# Editing a two-helix minibinder against a hydrogenase expression/formation protein

The starting design was a 68-residue minibinder, modelled with both helices lying against a hydrogenase expression/formation protein from Pseudomonadota. All structures described here, and all gains, losses and neutral effects, are computational estimates rather than measurements.

Target sequence: MSSPLIDRLTDELGYPRVTIKTLDAVLHAADNAVLFFTADPANTPEANDVAVVLPELVKHFNGRITPAVVAREDERTLQAMYGFELWPALVFLRKNQYLGTISKIRDWTDYLEQIQGFLDAGPVRPPAPRIPIIPA

Starting design: SEEMERLYRELMEVFERFLRRIEEIYRRHAGSGDEEGKNRDIAEAVSRVFRDKRKIYEKMREVRRRQQ

Predicted starting complex, target first:
């Protein structure tokens, strides 16, 4: 089942849907980007909470961050690039340089403080990708 | 399932109330220029929408457990 709250971001608000192929173009169209990793909303309904607040965060930062929704088929590959483990996630980038990640849901003031901190501190090294040790 | 579809409808209703509240906050502060008051009202609205959805999320988790 698709999420109408997530669909609204792309279909009504015009957020681009980003793939591995389009990532570079999307990132270079703005100074700072936020990539929204939703997971499957049927299994991760908290993605709807992020979909609710993301447009308000974009408004608050008044053009300093440009949003995009990550295409589901590329989420795992891009997850590995940015090294986050928890879903849903917002990954912040300055062009191709990593700023930081906010995973799961946060209250409003936590979002504002973390995003401002990312913008002020500038690019950092993303966490190293993990190769899971799968017991079998 | 019919129960999961009903729970998604409840989530949408909570979200629609949140959007109406946000519009009201922006209208109320448009003439005042009170950015701190506006931000405080938005923080309250976000806190409330997360609280209202908590019970719905708990029910969704229970439905998924029963369907596995």
């Amino acid at each position: 089942m698709s999420s109408p709250l997530i669909d609204r971001l792309t279909d009504e608000l015009g957020y681009p849907r980003v793939t591995i192929k389009t990532l570079d173009a999307v990132l270079h169209a703005a100074d700072n980007a936020v990539l929204f990793f939703t997971a499957d909303p049927a299994n991760t309904p908290e993605a709807n909470d992020v979909a609710v607040v993301l447009p308000e965060l974009v408004k608050h930062f008044n053009g300093r961050i440009t949003p995009a929704v990550v295409a589901r088929e590329d989420e795992r590959t891009l997850q590995a690039m940015y090294g986050f483990e928890l879903w849903p996630a917002l990954v912040f980038l300055r062009k191709n340089q990593y700023l930081g990640t906010i995973s799961k849901i946060r209250d409003w003031t936590d979002y504002l403080e973390q995003i401002q901190g990312f913008l002020d501190a500038g690019p950092v090294r993303p966490p190293a990708p993990r190769i899971p040790i799968i017991p079998a | 399932s019919e129960e999961m579809e009903r729970l998604y409808r409840e989530l949408m209703e909570v979200f629609e109330r949140f959007l109406r509240r946000i519009e009201e906050i922006y209208r109320r502060h448009a003439g005042s220029g009170d950015e701190e008051g506006k931000n405080r009202d938005i923080a309250e609205a976000v806190s409330r929408v997360f609280r209202d959805k908590r019970k719905i999320y708990e029910k969704m988790r229970e439905v998924r457990r029963r369907q596995q």

Along the binder's first helix, Tyr8 lay against target Met1, Met12 against target Pro4 and Leu5, and Phe15 among target Leu5, Arg8 and Val52. Further on, binder Phe18 met target Val52 and Glu56, Ile22 also met that glutamate, and Tyr26 rested on target Lys59.

On the second helix, binder Ile42, Ala43 and Val46 gathered around target Trp108, with Val46 also reaching target Val53. Binder Phe50 covered target Asp49, Val53 and Ile105, Lys53 formed a salt bridge with that aspartate, and Tyr57 lay over target Pro45.

Each variant was made from, and compared with, the best binder so far, called the reference. The starting design was the first reference.

## 1. Leucine 19 to tyrosine

With leucine 19 changed to tyrosine, the complex was predicted to be far less stable. Binder Leu19, on the first helix, had only grazed target Arg8, yet the variant could not be placed reliably on the target. The position may have lacked room for a rigid aromatic ring, although the sparse original contact did not establish that. The edit was dropped.

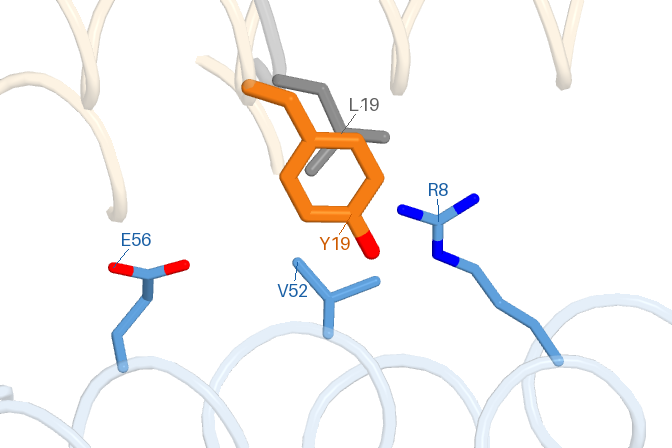
Leucine 19 to tyrosine, with the old side chain in gray, the new one in orange, and target Arg8, Val52 and Glu56 in blue. The close-ups each come from a single predicted structure, whose polar contacts are dashed; the text goes by what most predictions agree on, which may be fewer bonds.

## 2. Tyrosine 8 to arginine and leucine 19 to serine

Tyrosine 8 to arginine with leucine 19 to serine: predicted binding deteriorated sharply versus the reference. The old side chains had met target Met1 and, faintly, Arg8, respectively; the variant had no dependable binding mode. Trading both for polar residues may have stripped too much nonpolar surface from the first helix, but their effects could not be separated. Neither was kept.

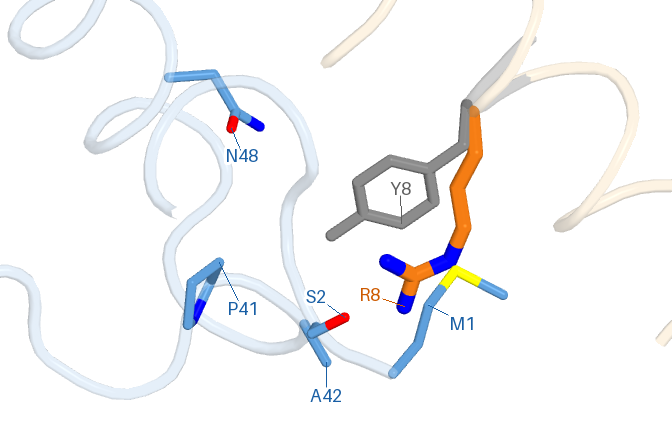
Tyrosine 8 to arginine, with the variant overlaid on the reference pose, beside target Met1, Ser2, Pro41, Ala42 and Asn48.

## 3. Asparagine 39 to leucine

The computed consequence of asparagine 39 to leucine was greatly weakened binding. Binder Asn39, on the second helix, had sat just within reach of target His60, Trp108 and Leu112. Leucine might seem suited to those neighbours, but the model no longer settled on a complex. Such light contacts did not explain the loss, and Asn39 stayed.

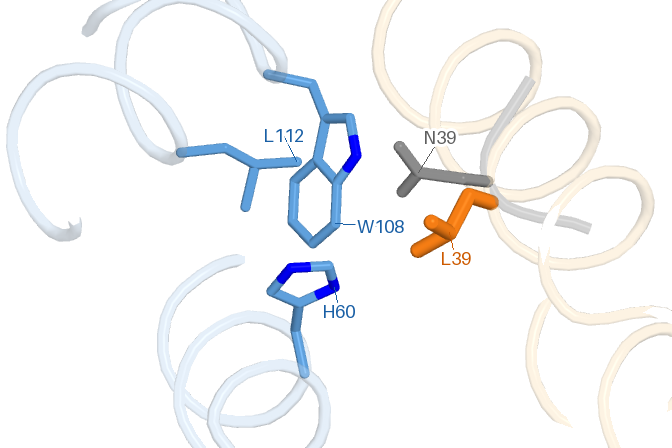
Asparagine 39 to leucine, shown with target His60, Trp108 and Leu112.

## 4. Tyrosine 57 to lysine

Once the binder acquired tyrosine 57 to lysine, the complex was expected to be less stable. The tyrosine had covered target Pro45, whereas lysine found no lasting partner, and the binder shifted. Its Phe15 left target Arg8 for Asn48 and Asp49, and its Leu19 reached target Val52. Aromatic rings sit well against proline, so the tyrosine probably helped anchor this end of the second helix. The reference stood.

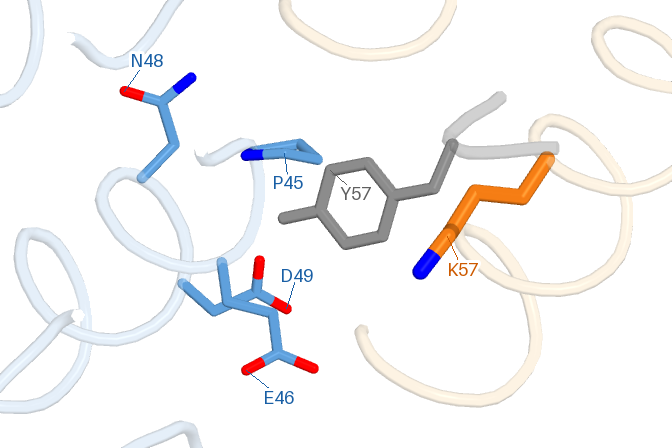
Tyrosine 57 to lysine, beside target Pro45, Glu46, Asn48 and Asp49.

## 5. Phenylalanine 15 to tryptophan and valine 46 to phenylalanine

Phenylalanine 15 to tryptophan with valine 46 to phenylalanine: modelled binding held roughly steady. Binder Trp15 retained target Leu5 and Val52 but lost Arg8. Binder Phe46 retained target Val53 and Trp108 and added Glu56. The larger rings were accommodated together, though a gain at one site could have masked a loss at the other. The pair was not carried forward.

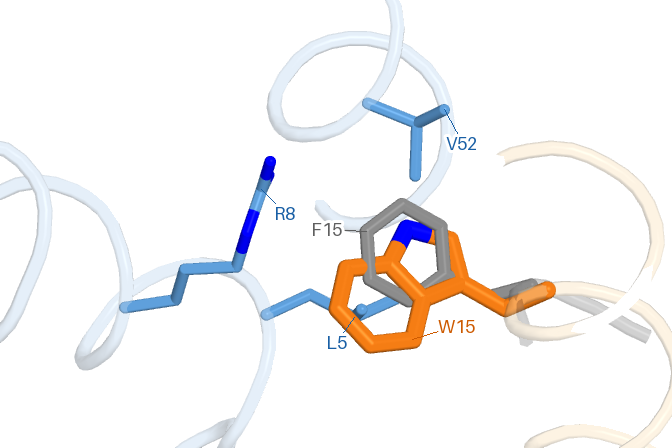
Phenylalanine 15 to tryptophan, among target Leu5, Arg8 and Val52.

## 6. Isoleucine 22 to lysine

The predicted consequence of isoleucine 22 to lysine was weakened binding. Like isoleucine, the lysine lay against target Glu56, and it added a salt bridge there, but its charge also came close to target Lys59. Binder Val46 lost target Val53 and binder Phe50 lost target Asp49. Meanwhile, binder Tyr26 gained target Glu56, and binder Phe15 traded target Arg8 for Asn48 and Asp49. Repulsion and disturbed packing plausibly outweighed the new bridge. Ile22 was retained.

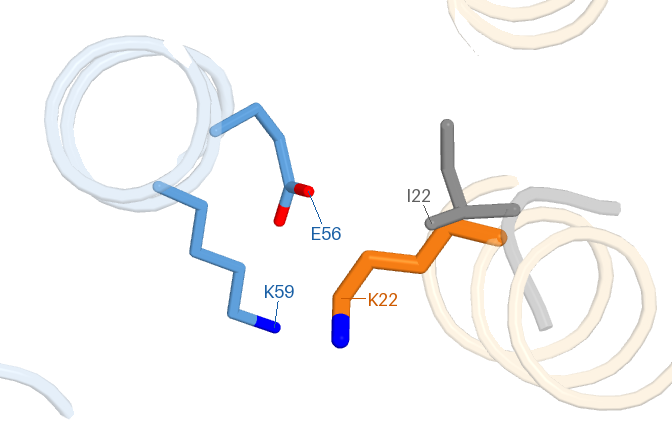
Isoleucine 22 to lysine, next to target Glu56 and Lys59.

## 7. Leucine 11 to glutamine and alanine 43 to leucine

Given leucine 11 to glutamine and alanine 43 to leucine, the complex was computed to be much less stable. Binder Leu11, on the first helix, had made no consistent target contact, while Ala43 had sat against target Trp108. No credible arrangement emerged for the variant. Crowding at the tryptophan was one possibility, but this pair alone could not assign the cause. Both edits were discarded.

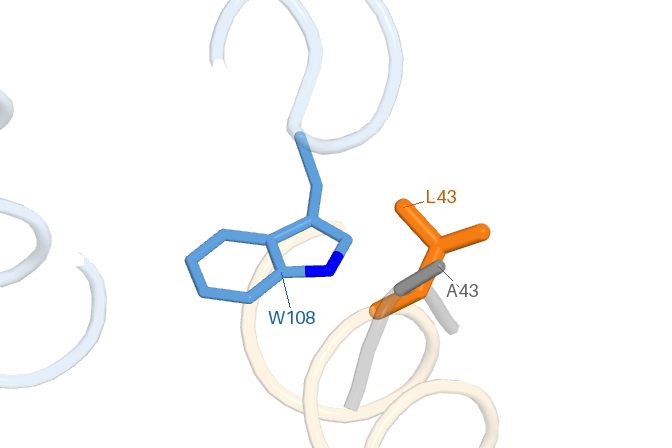
Alanine 43 to leucine in the paired variant, shown with target Trp108.

## 8. Alanine 43 to leucine

Alanine 43 to leucine alone: predicted binding fell far below the reference. Again the binder could not be positioned with confidence, so this edit was sufficient for a large loss, leaving the effect of binder Gln11 unknown. Alanine's methyl group probably let the second helix approach target Trp108 more closely than leucine could. Ala43 stayed.

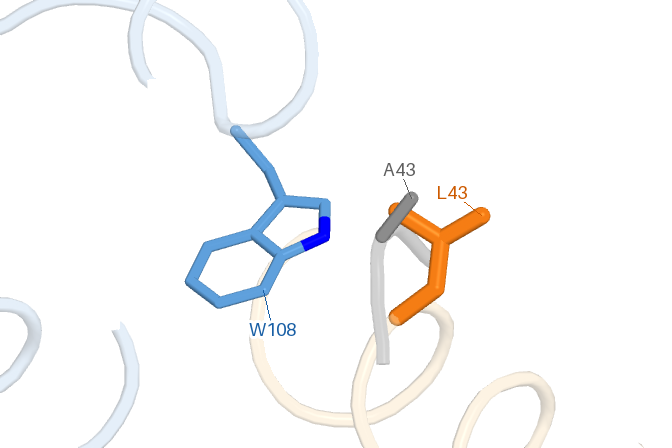
Alanine 43 to leucine as a single edit, beside target Trp108.

## 9. Glutamate 5 to glutamine

The modelled consequence of glutamate 5 to glutamine was essentially preserved binding. Neither side chain, near the start of the first helix, held a persistent target contact, which suggested that the charge mattered little. Binder Phe15 exchanged target Arg8 for Asn48 without evident cost. The reference was unchanged.

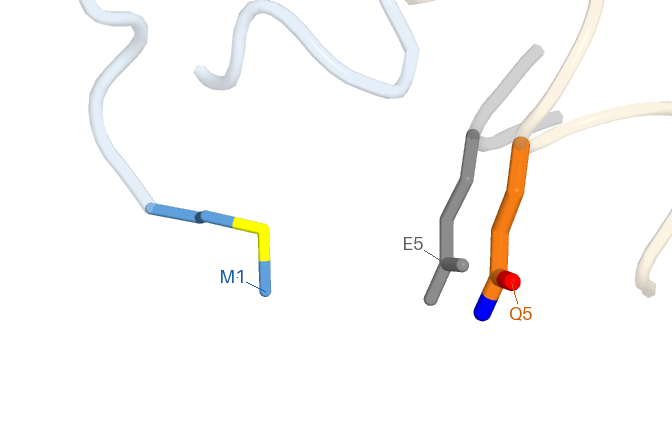
Glutamate 5 to glutamine, shown with target Met1.

## 10. Leucine 11 to glutamate and phenylalanine 18 to isoleucine

With leucine 11 changed to glutamate and phenylalanine 18 to isoleucine, the complex was predicted to be far less stable. Binder Phe18 had spanned target Val52 and Glu56, while binder Leu11 had no regular partner. The variant's placement was too uncertain to read new contacts. Lost aromatic reach, the added negative charge or both could have been responsible. Neither edit was kept.

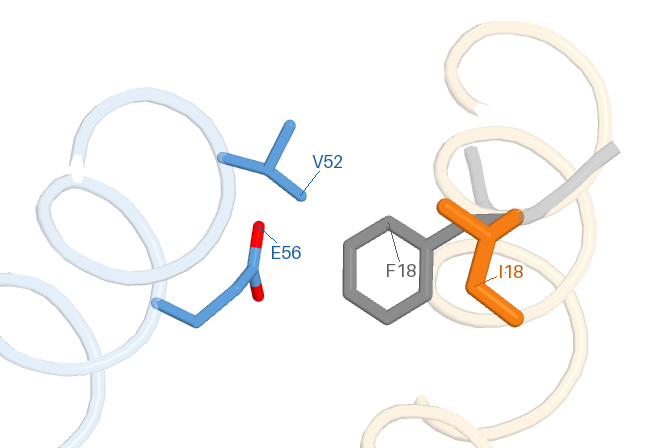
Phenylalanine 18 to isoleucine, beside target Val52 and Glu56.

## 11. Glutamate 5 to glutamine and methionine 12 to threonine

Glutamate 5 to glutamine with methionine 12 to threonine: computed binding deteriorated versus the reference. Binder position 5 remained disengaged, and Thr12 lost methionine's contacts with target Pro4 and Leu5. Because the glutamine edit had been neutral alone, threonine was the likely cause, perhaps being too short to reach this nonpolar patch. The pair was dropped.

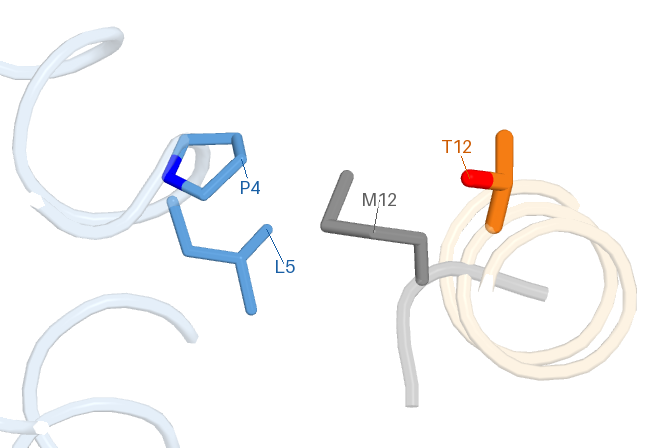
Methionine 12 to threonine, shown with target Pro4 and Leu5.

## 12. Tyrosine 8 to phenylalanine and isoleucine 22 to valine

Tyrosine 8 to phenylalanine together with isoleucine 22 to valine left predicted binding about the same. Binder Phe8 let go of target Met1, while Val22 still reached target Glu56, suggesting that a smaller nonpolar residue sufficed there. Binder Phe15 moved from target Arg8 to Asn48 and Asp49, so that movement alone was unlikely to explain the losses in variants 4 and 6. The reference stood.

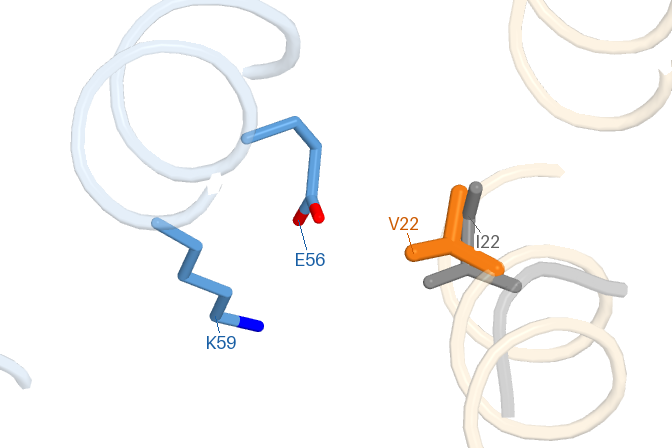
Isoleucine 22 to valine, next to target Glu56 and Lys59.

## 13. Phenylalanine 15 to arginine

Once the binder acquired phenylalanine 15 to arginine, the complex was expected to be much less stable. The ring had nestled among target Leu5, Arg8 and Val52, and its replacement yielded no trustworthy docked structure. A positive charge was probably ill suited to a partly nonpolar site bordered by another arginine. The edit was discarded.

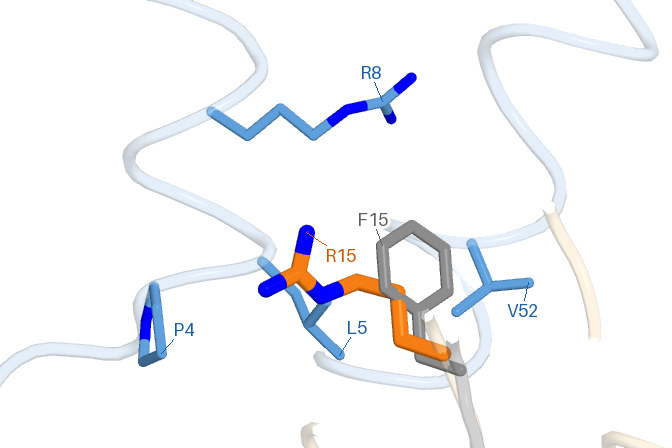
Phenylalanine 15 to arginine, with the variant overlaid on the reference pose, among target Pro4, Leu5, Arg8 and Val52.

## 14. Tyrosine 8 to tryptophan and phenylalanine 15 to isoleucine

Tyrosine 8 to tryptophan with phenylalanine 15 to isoleucine: modelled binding declined versus the reference. Binder Trp8 met target Pro4 in place of Met1. Binder Ile15 kept target Leu5 and Val52 but lost Arg8. Isoleucine branches close to the backbone and may have filled the site poorly, though the tryptophan could also have contributed. Neither was carried forward.

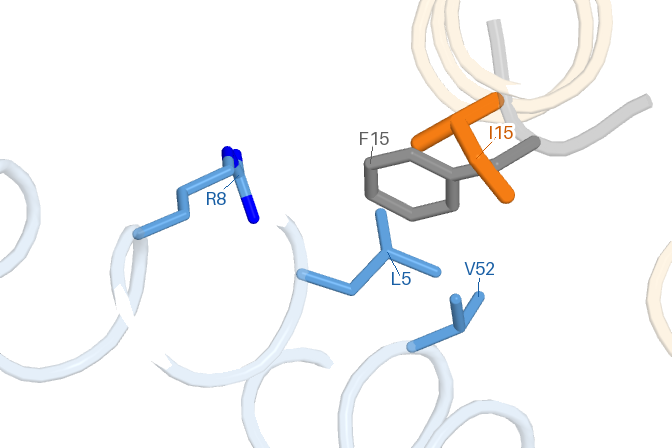
Phenylalanine 15 to isoleucine, among target Leu5, Arg8 and Val52.

## 15. Methionine 12 to asparagine

The computed consequence of methionine 12 to asparagine was weakened binding. Like threonine before it, binder Asn12 failed to maintain the contacts with target Pro4 and Leu5. The agreement between these shorter, polar replacements suggested that the patch favored methionine's long, nonpolar chain. Met12 was retained.

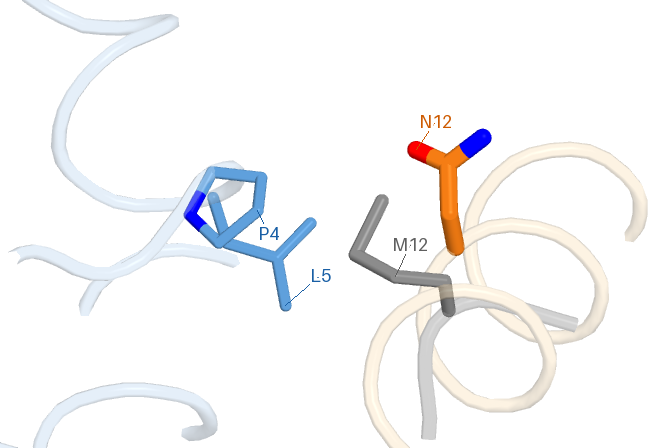
Methionine 12 to asparagine, beside target Pro4 and Leu5.

## 16. Phenylalanine 15 to leucine

With phenylalanine 15 changed to leucine, the complex was predicted to be far more stable. Leucine touched the same target residues as the ring: Leu5, Arg8 and Val52. Elsewhere, binder Tyr8 gained target Ser3, and binder Arg64 gained target Ala42.

The unchanged local partners did not explain so large a gain. Leucine is smaller than the aromatics and branches further out than isoleucine, so its shape may have let both helices seat better. This variant became the reference.

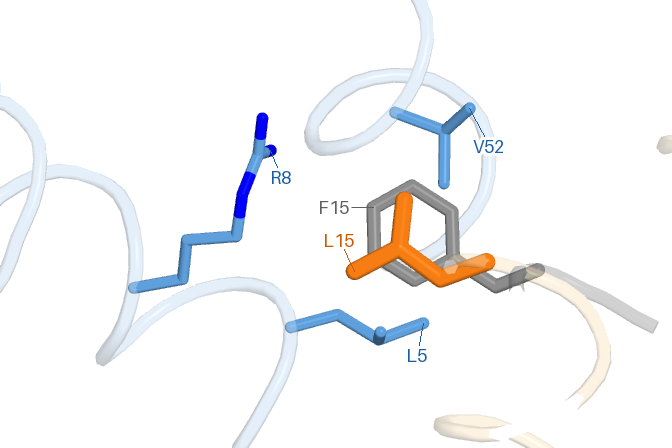
Phenylalanine 15 to leucine, among target Leu5, Arg8 and Val52.

## 17. Leucine 19 to tyrosine and tyrosine 26 to lysine

Leucine 19 to tyrosine with tyrosine 26 to lysine: predicted binding deteriorated steeply versus the new reference. There, binder Leu19 had rested against target Arg8, and binder Tyr26 against target Lys59. The variant had no well-defined position on the target. Binder Lys26 might have repelled target Lys59, but the tyrosine edit had already been very damaging alone in the starting design and could have accounted for the result. Both were dropped.

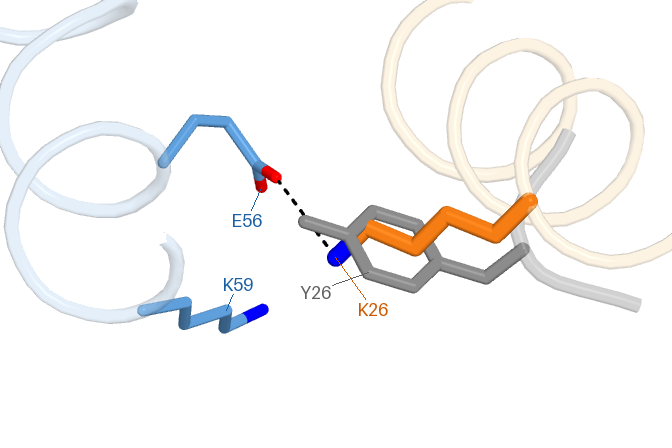
Tyrosine 26 to lysine, shown with target Glu56 and Lys59.

## 18. Tyrosine 8 to aspartate and lysine 53 to leucine

The modelled consequence of tyrosine 8 to aspartate with lysine 53 to leucine was greatly strengthened binding. Binder Asp8 kept target Pro4 but gave up Ser3. Binder Leu53 still lay against target Asp49, and the salt bridge passed to binder Arg54. Binder Leu11 gained target Pro4 and binder Val49 gained target Val52, while binder Met12 lost target Leu5.

Leucine may have allowed closer nonpolar packing while the neighbouring arginine satisfied the target's charge. Neither edit was tried alone, so the credit belonged to the pair, and both were carried forward.

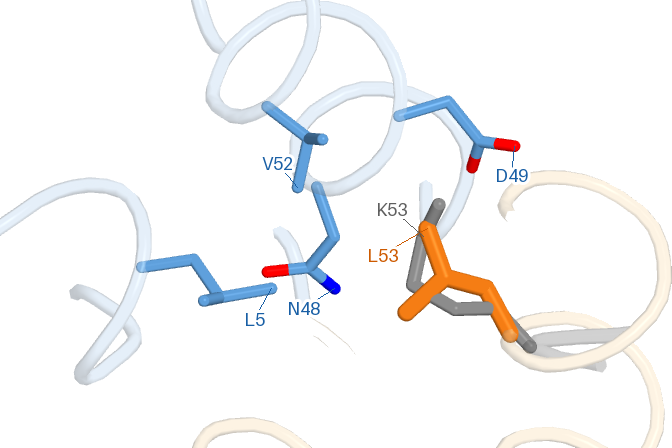
Lysine 53 to leucine, shown with target Leu5, Asn48, Asp49 and Val52.

## The final design

The best design was variant 18, combining tyrosine 8 to aspartate, phenylalanine 15 to leucine and lysine 53 to leucine. It was predicted to bind far better than the start, with a confidently modelled interface.

Final design: SEEMERLDRELMEVLERFLRRIEEIYRRHAGSGDEEGKNRDIAEAVSRVFRDLRKIYEKMREVRRRQQ

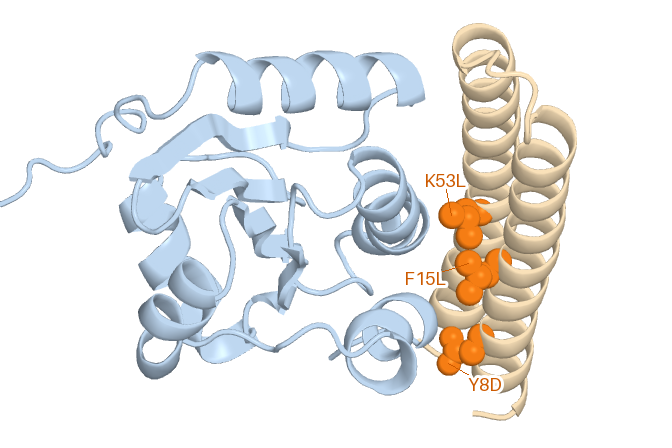
The whole final complex, with the target in pale blue, the binder in pale orange and the side chains that differ from the start as orange spheres.

## What this target wants from a binder

On the binder's first helix, the predictions favor a largely nonpolar face. Leucine at position 15, against target Leu5, Arg8 and Val52, was the only single edit to improve predicted binding. A long nonpolar residue at binder position 12 suits target Pro4, which binder Leu11 also reached in the final design. Binder Phe18, an aliphatic residue at 22 and Tyr26 continue the face across target Val52, Glu56 and Lys59.

On the second helix, the predictions favor a small residue at 43, flanked by Ile42 and Val46, against target Trp108. Binder Phe50, never edited, covered target Asp49 and Ile105. Leucine at binder position 53 is favored in combination with aspartate at 8, with Arg54 supplying the salt bridge. Tyrosine is preferred to lysine at 57, where it finally lay against target Pro45, Asn48 and Asp49 and hydrogen-bonded to Asp49 and the Pro45 backbone.

The predictions disfavor short polar residues at binder position 12, arginine at 15, tyrosine at 19, and leucine at 39 or 43. They also disfavor lysine at 22, where a salt bridge to target Glu56 came with a like charge close to target Lys59.